Substitutions in a small helical binder against a bacterial DUF2934 domain-containing protein

Our target is a DUF2934 domain-containing protein from bacteria, and the binder is a 78-residue minibinder.

Target sequence: MPAKKESSRKSTAKKVASTARKTKKPDLQEFLDRVEKRAYELYQERMITGAPGDDISDWFHAENEIKKMYKL

Starting binder sequence: MSPAEERMVEVLLKMVKSWVEMGLADEEEAVRVLRERVLKGAEGGPHGFLFLRGEPPPPSPEAIEAIIEEVARRLRAQ

Predicted complex (target, then binder):
Amino acid sequence: MPAKKESSRKSTAKKVASTARKTKKPDLQEFLDRVEKRAYELYQERMITGAPGDDISDWFHAENEIKKMYKL
Amino acid sequence: MSPAEERMVEVLLKMVKSWVEMGLADEEEAVRVLRERVLKGAEGGPHGFLFLRGEPPPPSPEAIEAIIEEVARRLRAQ
């Protein structure tokens, strides 16, 4: 019977030195997680207000906001 | 390819090029992550990733793989 399972390490290696250069550059997964969250918020706002829009425009709007936040 | 598929390739290529230009990933990693997120968004991500839920239904997984392959091909050609 299997005693234990070692899947490959991931996501536990946080960006411990990502702020060492006064640059706020995230790794790709962190960046995309933030964009997805923001895009979902924009989607929810459209649903609440009844404003027109679509998923692609929500995404790029969110991406632009997150990009500016990180000064990328 | 269809006009809808061509538009999808252009949109996704723009995304991946932007990620690479920002230094968030190399081309190989960007394409790998793109494929994972697009497939998840098309079929049962926990929050129904909004990227593909807009007006048309998402493409089949086979069509998505073909679209991603073309994105990767164009990215490498630049």

Every structure and every outcome in this talk is computed from models and their interface scores; none of it has been measured at the bench.

The first design combines K14N + L50F + R53N, and the reference is the starting binder. Lys14, in the binder's first helix, lies against the target's Phe60. Leu50 and Arg53, in the third helix, make only marginal contact, Leu50 with Asp55 and Arg53 with Tyr43 and Asp55. The design is predicted to bind more weakly, so the reference stays. Phe50 now reaches the target's Ile56 and Trp59, and Asn53 rests on Tyr43, but Asn14 has no lasting contact. A likely factor is that asparagine is too short to replace lysine's long chain against Phe60.

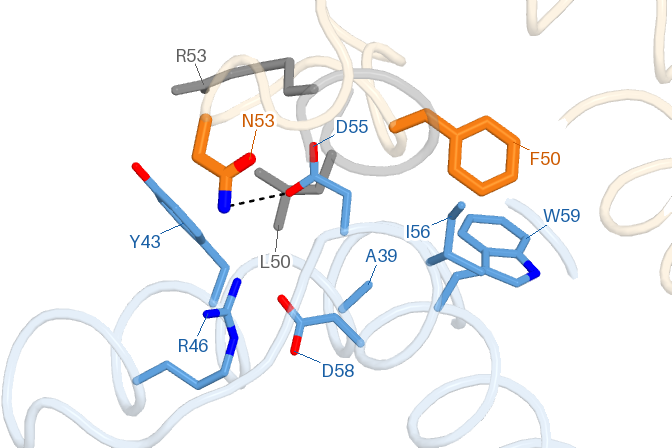
Close-up of L50F and R53N, with the old side chains in gray, the new ones in orange and target residues, including Tyr43, Asp55, Ile56 and Trp59, in blue. Dashes in these pictures mark polar contacts in a single prediction; the text goes by what most predictions agree on, which may be fewer bonds.

Now R37T + F49W. Arg37, in the second helix, is busy: it hydrogen-bonds to the target's Gln29, lies along Leu32 and Glu36, and forms salt bridges with Asp33 and Glu36. Phe49, in a loop, touches the target's Glu36 and Trp59. Predicted affinity decreases, and the reference is unchanged. Thr37 keeps only a glancing contact with Leu32, while Trp49 holds Trp59 but not Glu36. Threonine is short and uncharged, so it probably cannot answer the two acidic residues as arginine does.

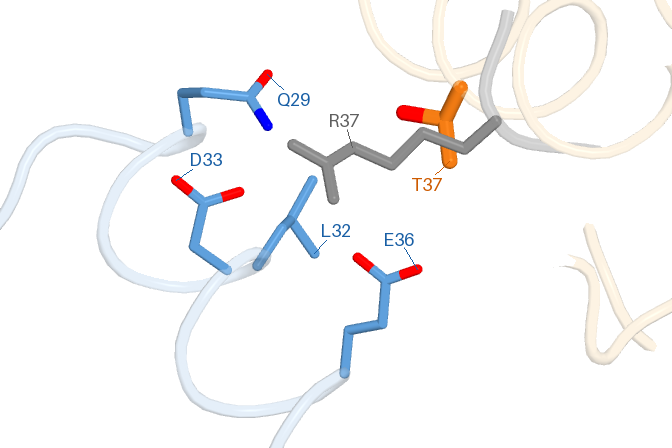
Close-up of R37T beside the target's Gln29, Leu32, Asp33 and Glu36.

The next design is M22L + F49L. Met22, near the end of the first helix, sits against the target's Phe31, Lys67 and Leu72; Phe49 has the contacts just described. The modelled interaction is about as strong as before, and the reference stays. Leu22 loses Phe31 but keeps Lys67 and Leu72, and its backbone hydrogen-bonds to the target's Lys25. Leu49 keeps Trp59 and loses Glu36, though the backbone of the neighboring Gly48 now hydrogen-bonds to that glutamate. Both changes swap one greasy side chain for another, which may be why so little shifts.

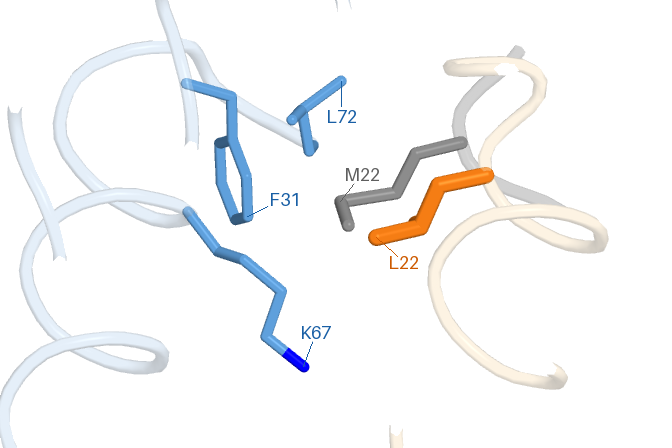
Close-up of M22L with the target's Phe31, Lys67 and Leu72.

Then L24A + R53K. Leu24, in the loop after the first helix, is surrounded by target residues: Lys25, Pro26, Leu28, Phe31 and Leu72. Arg53 is the marginal contact near Tyr43 and Asp55. This design ranks lower than the reference, which is kept. Ala24 touches only Leu28. Elsewhere there are gains, with Lys53 resting on Tyr43 and the binder's Ser18 hydrogen-bonding to the target's Lys67. The simplest reading is that alanine is too small to fill the space leucine occupied.

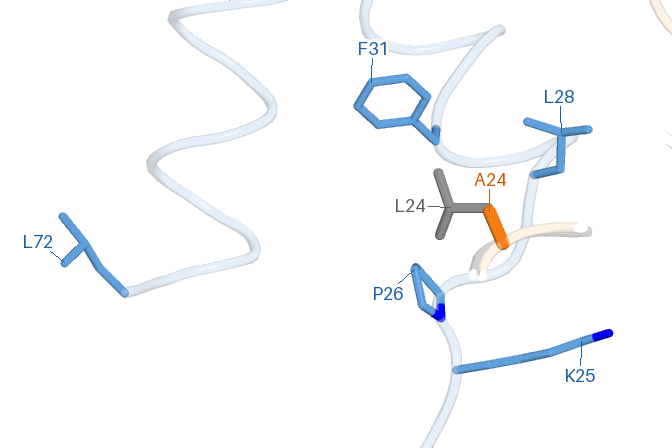
Close-up of L24A with the target's Lys25, Pro26, Leu28, Phe31 and Leu72.

In A30L + R53I, Ala30 sits in the second helix, just grazing the target's Leu28, and Arg53 is as before. The pair is expected to hurt binding, and the reference stands. Leu30 does gain a firm contact with Leu28, but Ile53 has none that lasts. Three contacts also disappear elsewhere: Leu24 with Leu72, and both Arg37 and Phe49 with the target's Glu36. Those losses may outweigh the gain at position 30, though the pair cannot tell us which substitution is responsible.

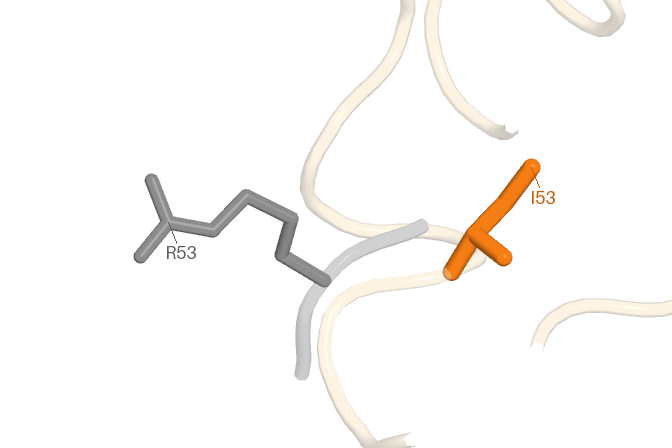
Close-up of R53I, with the old binder laid onto the new pose; no target residue is close enough to be drawn.

R37P + L52D + R53N returns to Arg37, with its hydrogen bond to Gln29 and its salt bridges to Asp33 and Glu36. Leu52, in the third helix, only brushes Asp55, and Arg53 is again the marginal neighbor. Here the predicted loss of affinity is large, and the reference is retained. Pro37 makes no lasting contact, and Asp52 and Asn53 do no more than graze Asp55. Proline brings no charge and fits poorly within a helix, a plausible reason for much of the damage, although three substitutions came together.

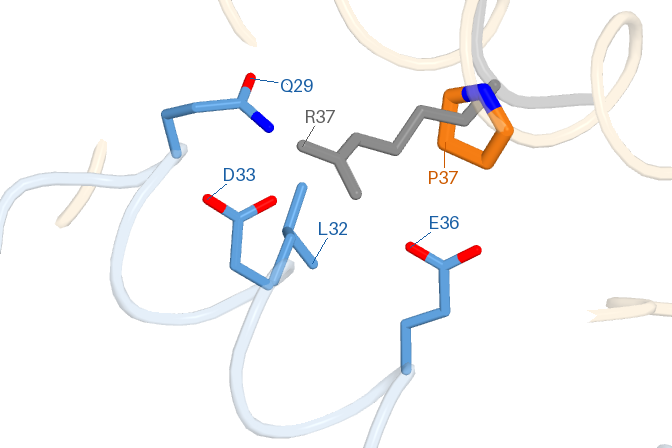
Close-up of R37P with the target's Gln29, Leu32, Asp33 and Glu36.

Next comes M15L + L52I. Met15, in the first helix, lies against the target's Trp59 and Phe60, and Leu52 barely meets Asp55. The modelled interaction gets weaker, and the reference does not change. Yet Leu15 keeps both aromatic neighbors, Ile52 now sits against Tyr40, Tyr43 and Asp55, and Arg53 gains a salt bridge with Asp55. The only listed loss is Phe49's contact with the target's Glu36. The contacts do not explain this result.

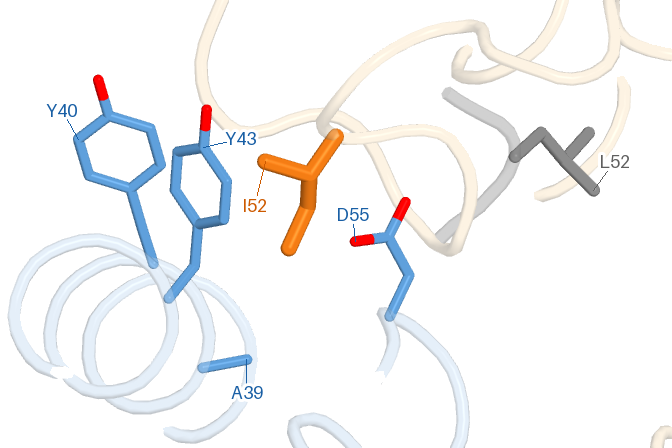
Close-up of L52I near the target's Ala39, Tyr40, Tyr43 and Asp55, with the old binder laid onto the new pose.

The following design, R37Y + F49D, changes the arginine that pairs with Asp33 and Glu36, and the loop phenylalanine that touches Glu36 and Trp59. It is predicted to bind more weakly than the reference, which remains in place. Tyr37 is far from idle: it hydrogen-bonds to Leu32's backbone and to Glu36, and lies against both residues. Leu50 also gains Trp59. But the salt bridges are gone, and Asp49 sits close to the target's Asp55. Two negative charges near each other should repel, which probably contributes.

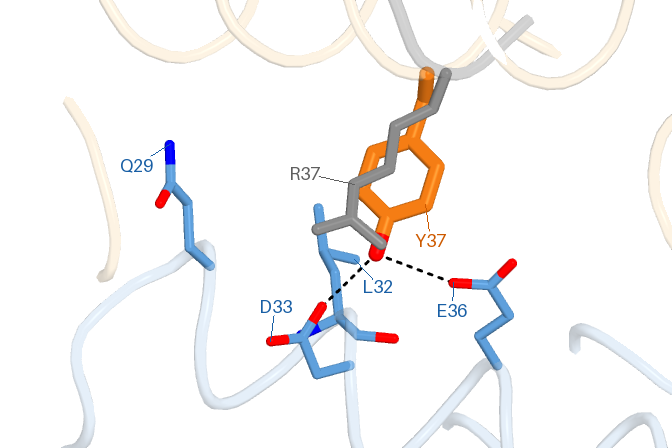
Close-up of R37Y with the target's Gln29, Leu32, Asp33 and Glu36.

L24F + R37Y + R53I puts a larger aromatic ring in Leu24's crowded spot, and changes Arg37 and the marginal Arg53 as well. The design ranks far lower, and the reference holds. Phe24 keeps every contact leucine had and adds Asp27. Tyr37 touches Leu32 and hydrogen-bonds to Asp33, but no longer engages Gln29 or Glu36. Ile53 only grazes Asp55, and Trp19's hydrogen bond to the target's Glu63 and Phe49's contact with Glu36 are both lost. Replacing two positive side chains near acidic residues may be part of the cost; the three effects cannot be separated.

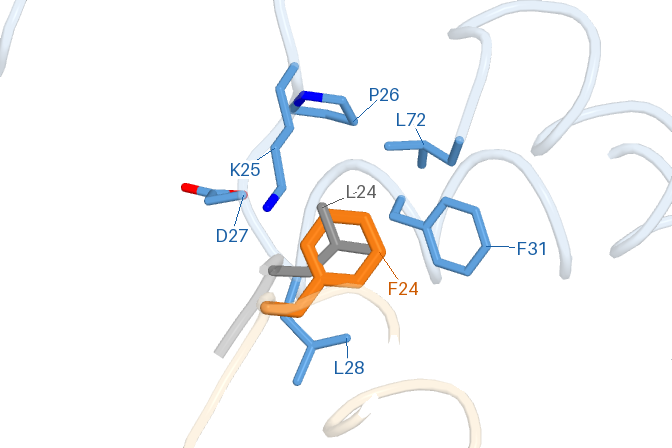
Close-up of L24F with the target's Lys25, Pro26, Asp27, Leu28, Phe31 and Leu72.

In M15F + F51Q, Met15 is the first-helix residue against Trp59 and Phe60, and Phe51, in the third helix, makes slight contact with Asp55. Predicted affinity decreases, and the reference is kept. Phe15 holds both aromatic residues and adds the target's Glu63, while Gln51 still just grazes Asp55. Val11, one helical turn before position 15, loses its contact with Phe60. Perhaps the bulkier ring gains its own contact at a neighbor's expense.

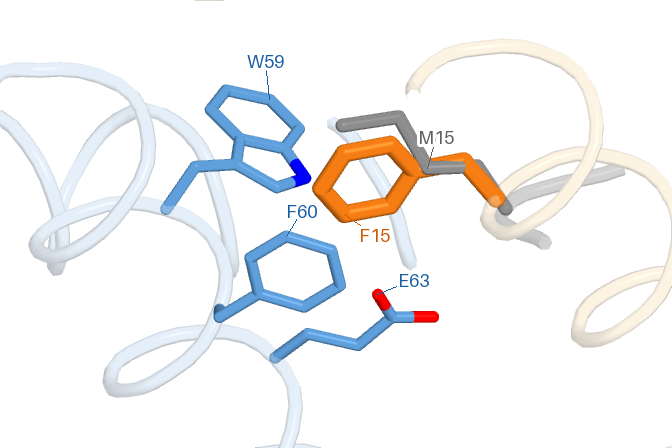
Close-up of M15F with the target's Trp59, Phe60 and Glu63.

L24F + V33H tries the phenylalanine again, this time with a change at Val33, a second-helix residue that sits against the target's Leu28 and Gln29. The design is predicted to bind less tightly, so the reference carries on. Phe24 again keeps the old neighbors and adds Asp27. His33 keeps its two and gains a hydrogen bond to Gln29, and Phe51's backbone hydrogen-bonds to Asp55. Against that, Arg37 loses its hydrogen bond to Gln29 and its packing against Glu36. That disturbance may matter, but the contact list is mixed and does not settle the question.

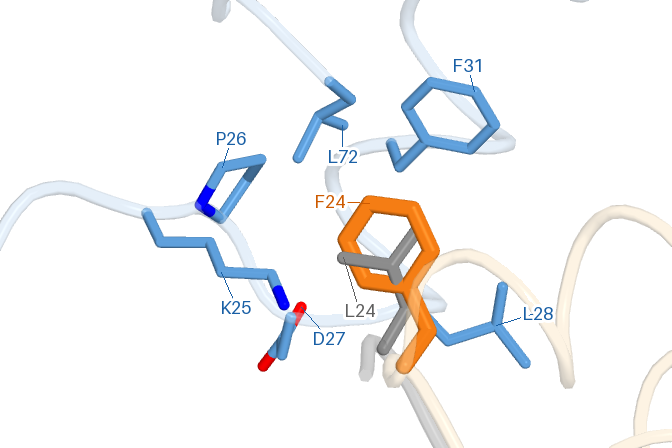
Close-up of L24F, from the design with V33H, showing the target's Lys25, Pro26, Asp27, Leu28, Phe31 and Leu72.

V38A + L50H + A66R mostly works away from the interface. Val38, in the second helix, and Ala66, in the fourth, have no lasting target contact, and Leu50 only brushes Asp55. Predicted affinity is essentially level, and the reference stays. His50 now rests on Asp55 and Trp59, Phe51 meets Asp55 and Ile56, and His47's backbone hydrogen-bonds to the target's Glu36. In exchange, Leu24 loses Lys25, and Arg37 and Phe49 lose their packing against Glu36. Gains and losses may simply cancel, while Ala38 and Arg66 remain out of contact.

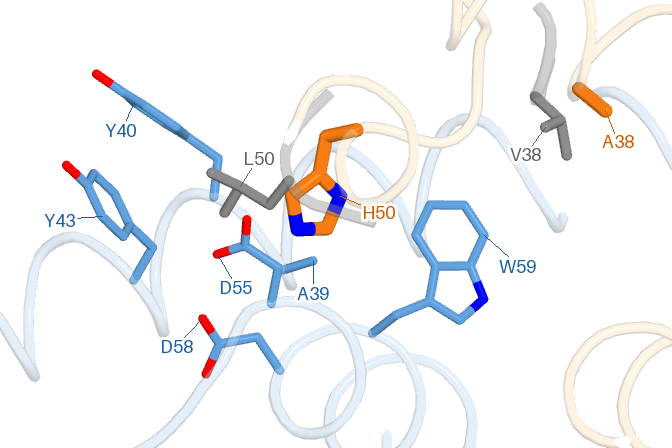
Close-up of L50H and V38A, with target residues including Tyr40, Tyr43, Asp55 and Trp59.

With G54H + E55F we look at the end of the third helix and the loop that follows. Gly54 has no steady contact, and Glu55 barely meets the target's Asp54. This design is predicted to bind more tightly and becomes the new reference, so His54 and Phe55 are carried forward. His54 hydrogen-bonds to Asp55 and lies against it; Phe55 finds no lasting contact. Ser18 gains a hydrogen bond to the target's Glu63, the binder's own Glu36 gains one to Gln29, and Phe51 reaches Asp55. Arg37 and Phe49 lose packing against the target's Glu36. Removing a negative charge beside an acidic patch may help, but the pair was not separated.

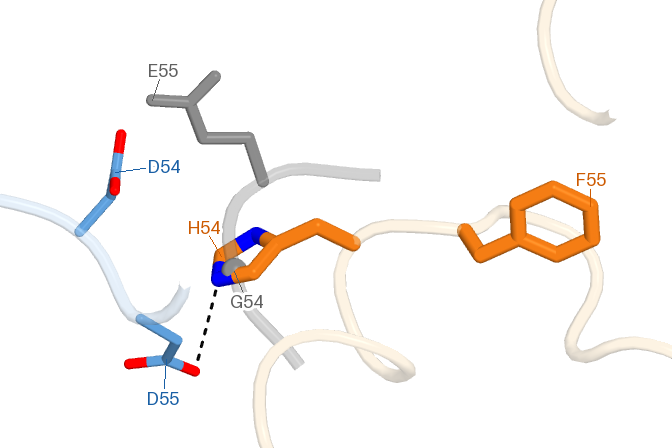
Close-up of G54H and E55F with the target's Asp54 and Asp55.

On that new reference, R7I + L24N changes Arg7, a first-helix residue that grazes the target's Ile56, and Leu24, still set among Lys25, Pro26, Leu28, Phe31 and Leu72. The modelled interaction becomes much weaker, and the reference with His54 and Phe55 is kept. Ile7 has no steady contact. Asn24 hydrogen-bonds to Pro26's backbone but otherwise keeps only Leu28. Ser18 trades its hydrogen bond to Glu63 for one to Lys67, and His47 loses Tyr40. A polar side chain is probably a poor substitute for leucine among these largely greasy neighbors.

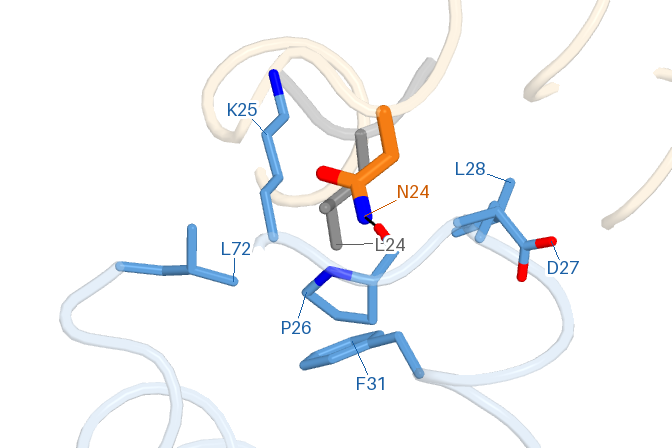
Close-up of L24N with the target's Lys25, Pro26, Asp27, Leu28, Phe31 and Leu72.

H47Y + G48Y places two tyrosines side by side in the loop before the third helix. In the reference, His47 sits against the target's Tyr40, and Gly48's backbone hydrogen-bonds to Glu36. The design ranks about level, and the reference does not move. Tyr47 now lies against Glu36, which Tyr48 merely grazes. Trp19 loses its hydrogen bond to Glu63, Leu50 loses Tyr40, and Phe51 loses Asp55. The added bulk brings little new contact, and the losses elsewhere do not register as a clear penalty.

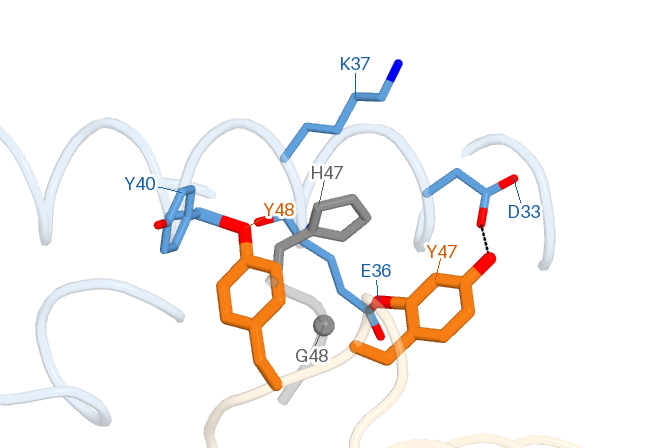
Close-up of H47Y and G48Y near the target's Asp33, Glu36, Lys37 and Tyr40, with the old binder laid onto the new pose.

K14R + M15V + W19I makes three changes along the first helix. Lys14 lies against Phe60, Met15 against Trp59 and Phe60, and Trp19 against Leu28 and Leu32, with a hydrogen bond to Glu63. The trio is predicted to strengthen binding, and it becomes the reference, adding Arg14, Val15 and Ile19 to His54 and Phe55. Arg14 and Val15 keep their predecessors' contacts. Ile19 keeps only Leu28, and Arg7 now sits against Ile56. The binder's Glu36 loses its hydrogen bond to Gln29, and Phe51 loses Ile56. Fewer contacts at position 19 with a better prediction is not something the contact list explains, and the credit belongs to the three together.

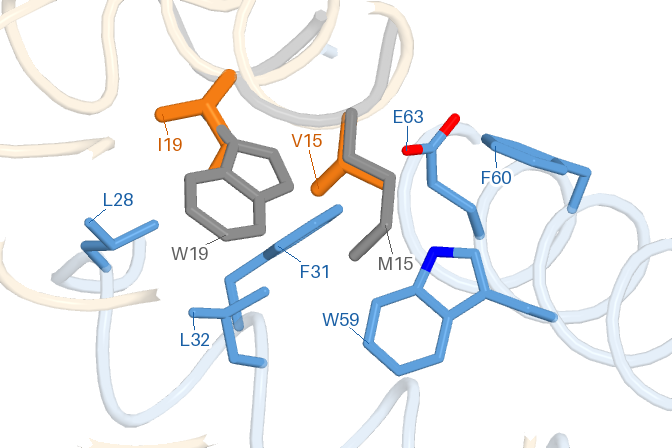
Close-up of W19I and M15V with target residues including Leu28, Leu32, Trp59, Phe60 and Glu63.

That last reference is the best design overall, predicted to bind more tightly than the starting binder. It carries K14R + M15V + W19I + G54H + E55F.

Final binder sequence: MSPAEERMVEVLLRVVKSIVEMGLADEEEAVRVLRERVLKGAEGGPHGFLFLRHFPPPPSPEAIEAIIEEVARRLRAQ

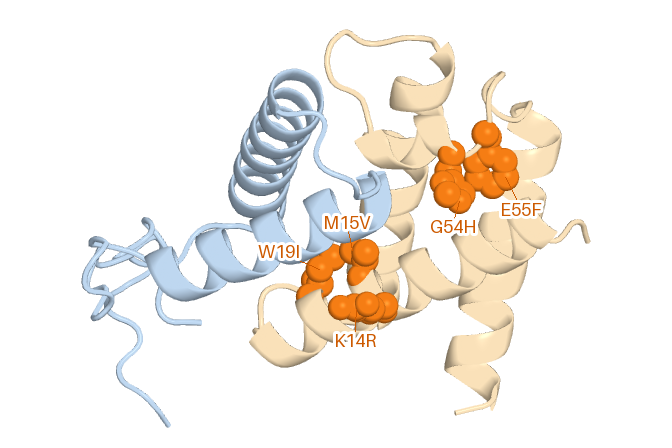
The whole final complex, with the target in pale blue, the binder in pale orange and the side chains that differ from the start as orange spheres.

So what does this target want from a binder, as far as the predictions go? They favor a greasy first helix: Val11, Val15 and Ile19 against Ile56, Trp59, Phe60 and Leu28, with Met22 over Phe31, Lys67 and Leu72. Position 14 seems to suit a long, positively charged side chain that can lie along Phe60. Shape at position 15 is less clear, since leucine and phenylalanine appeared in weaker designs and valine in a stronger one, always with other changes.

At position 24, the predictions favor keeping leucine. Alanine, asparagine and phenylalanine all came in lower-ranked designs, even though phenylalanine kept every contact. At position 37 they favor arginine, which can pair with Asp33 and Glu36; threonine, proline and tyrosine all accompanied losses. Arg53 also looks worth keeping near Tyr43 and Asp55, though its replacements never appeared alone.

Around Asp54 and Asp55, it seems wise to avoid adding negative charge, and His54 with Phe55 is a favorable pair whose shares remain unknown. Finally, new contacts are not enough by themselves: several designs gained them and still ranked lower, so each substitution is best judged by what the rest of the interface gives up.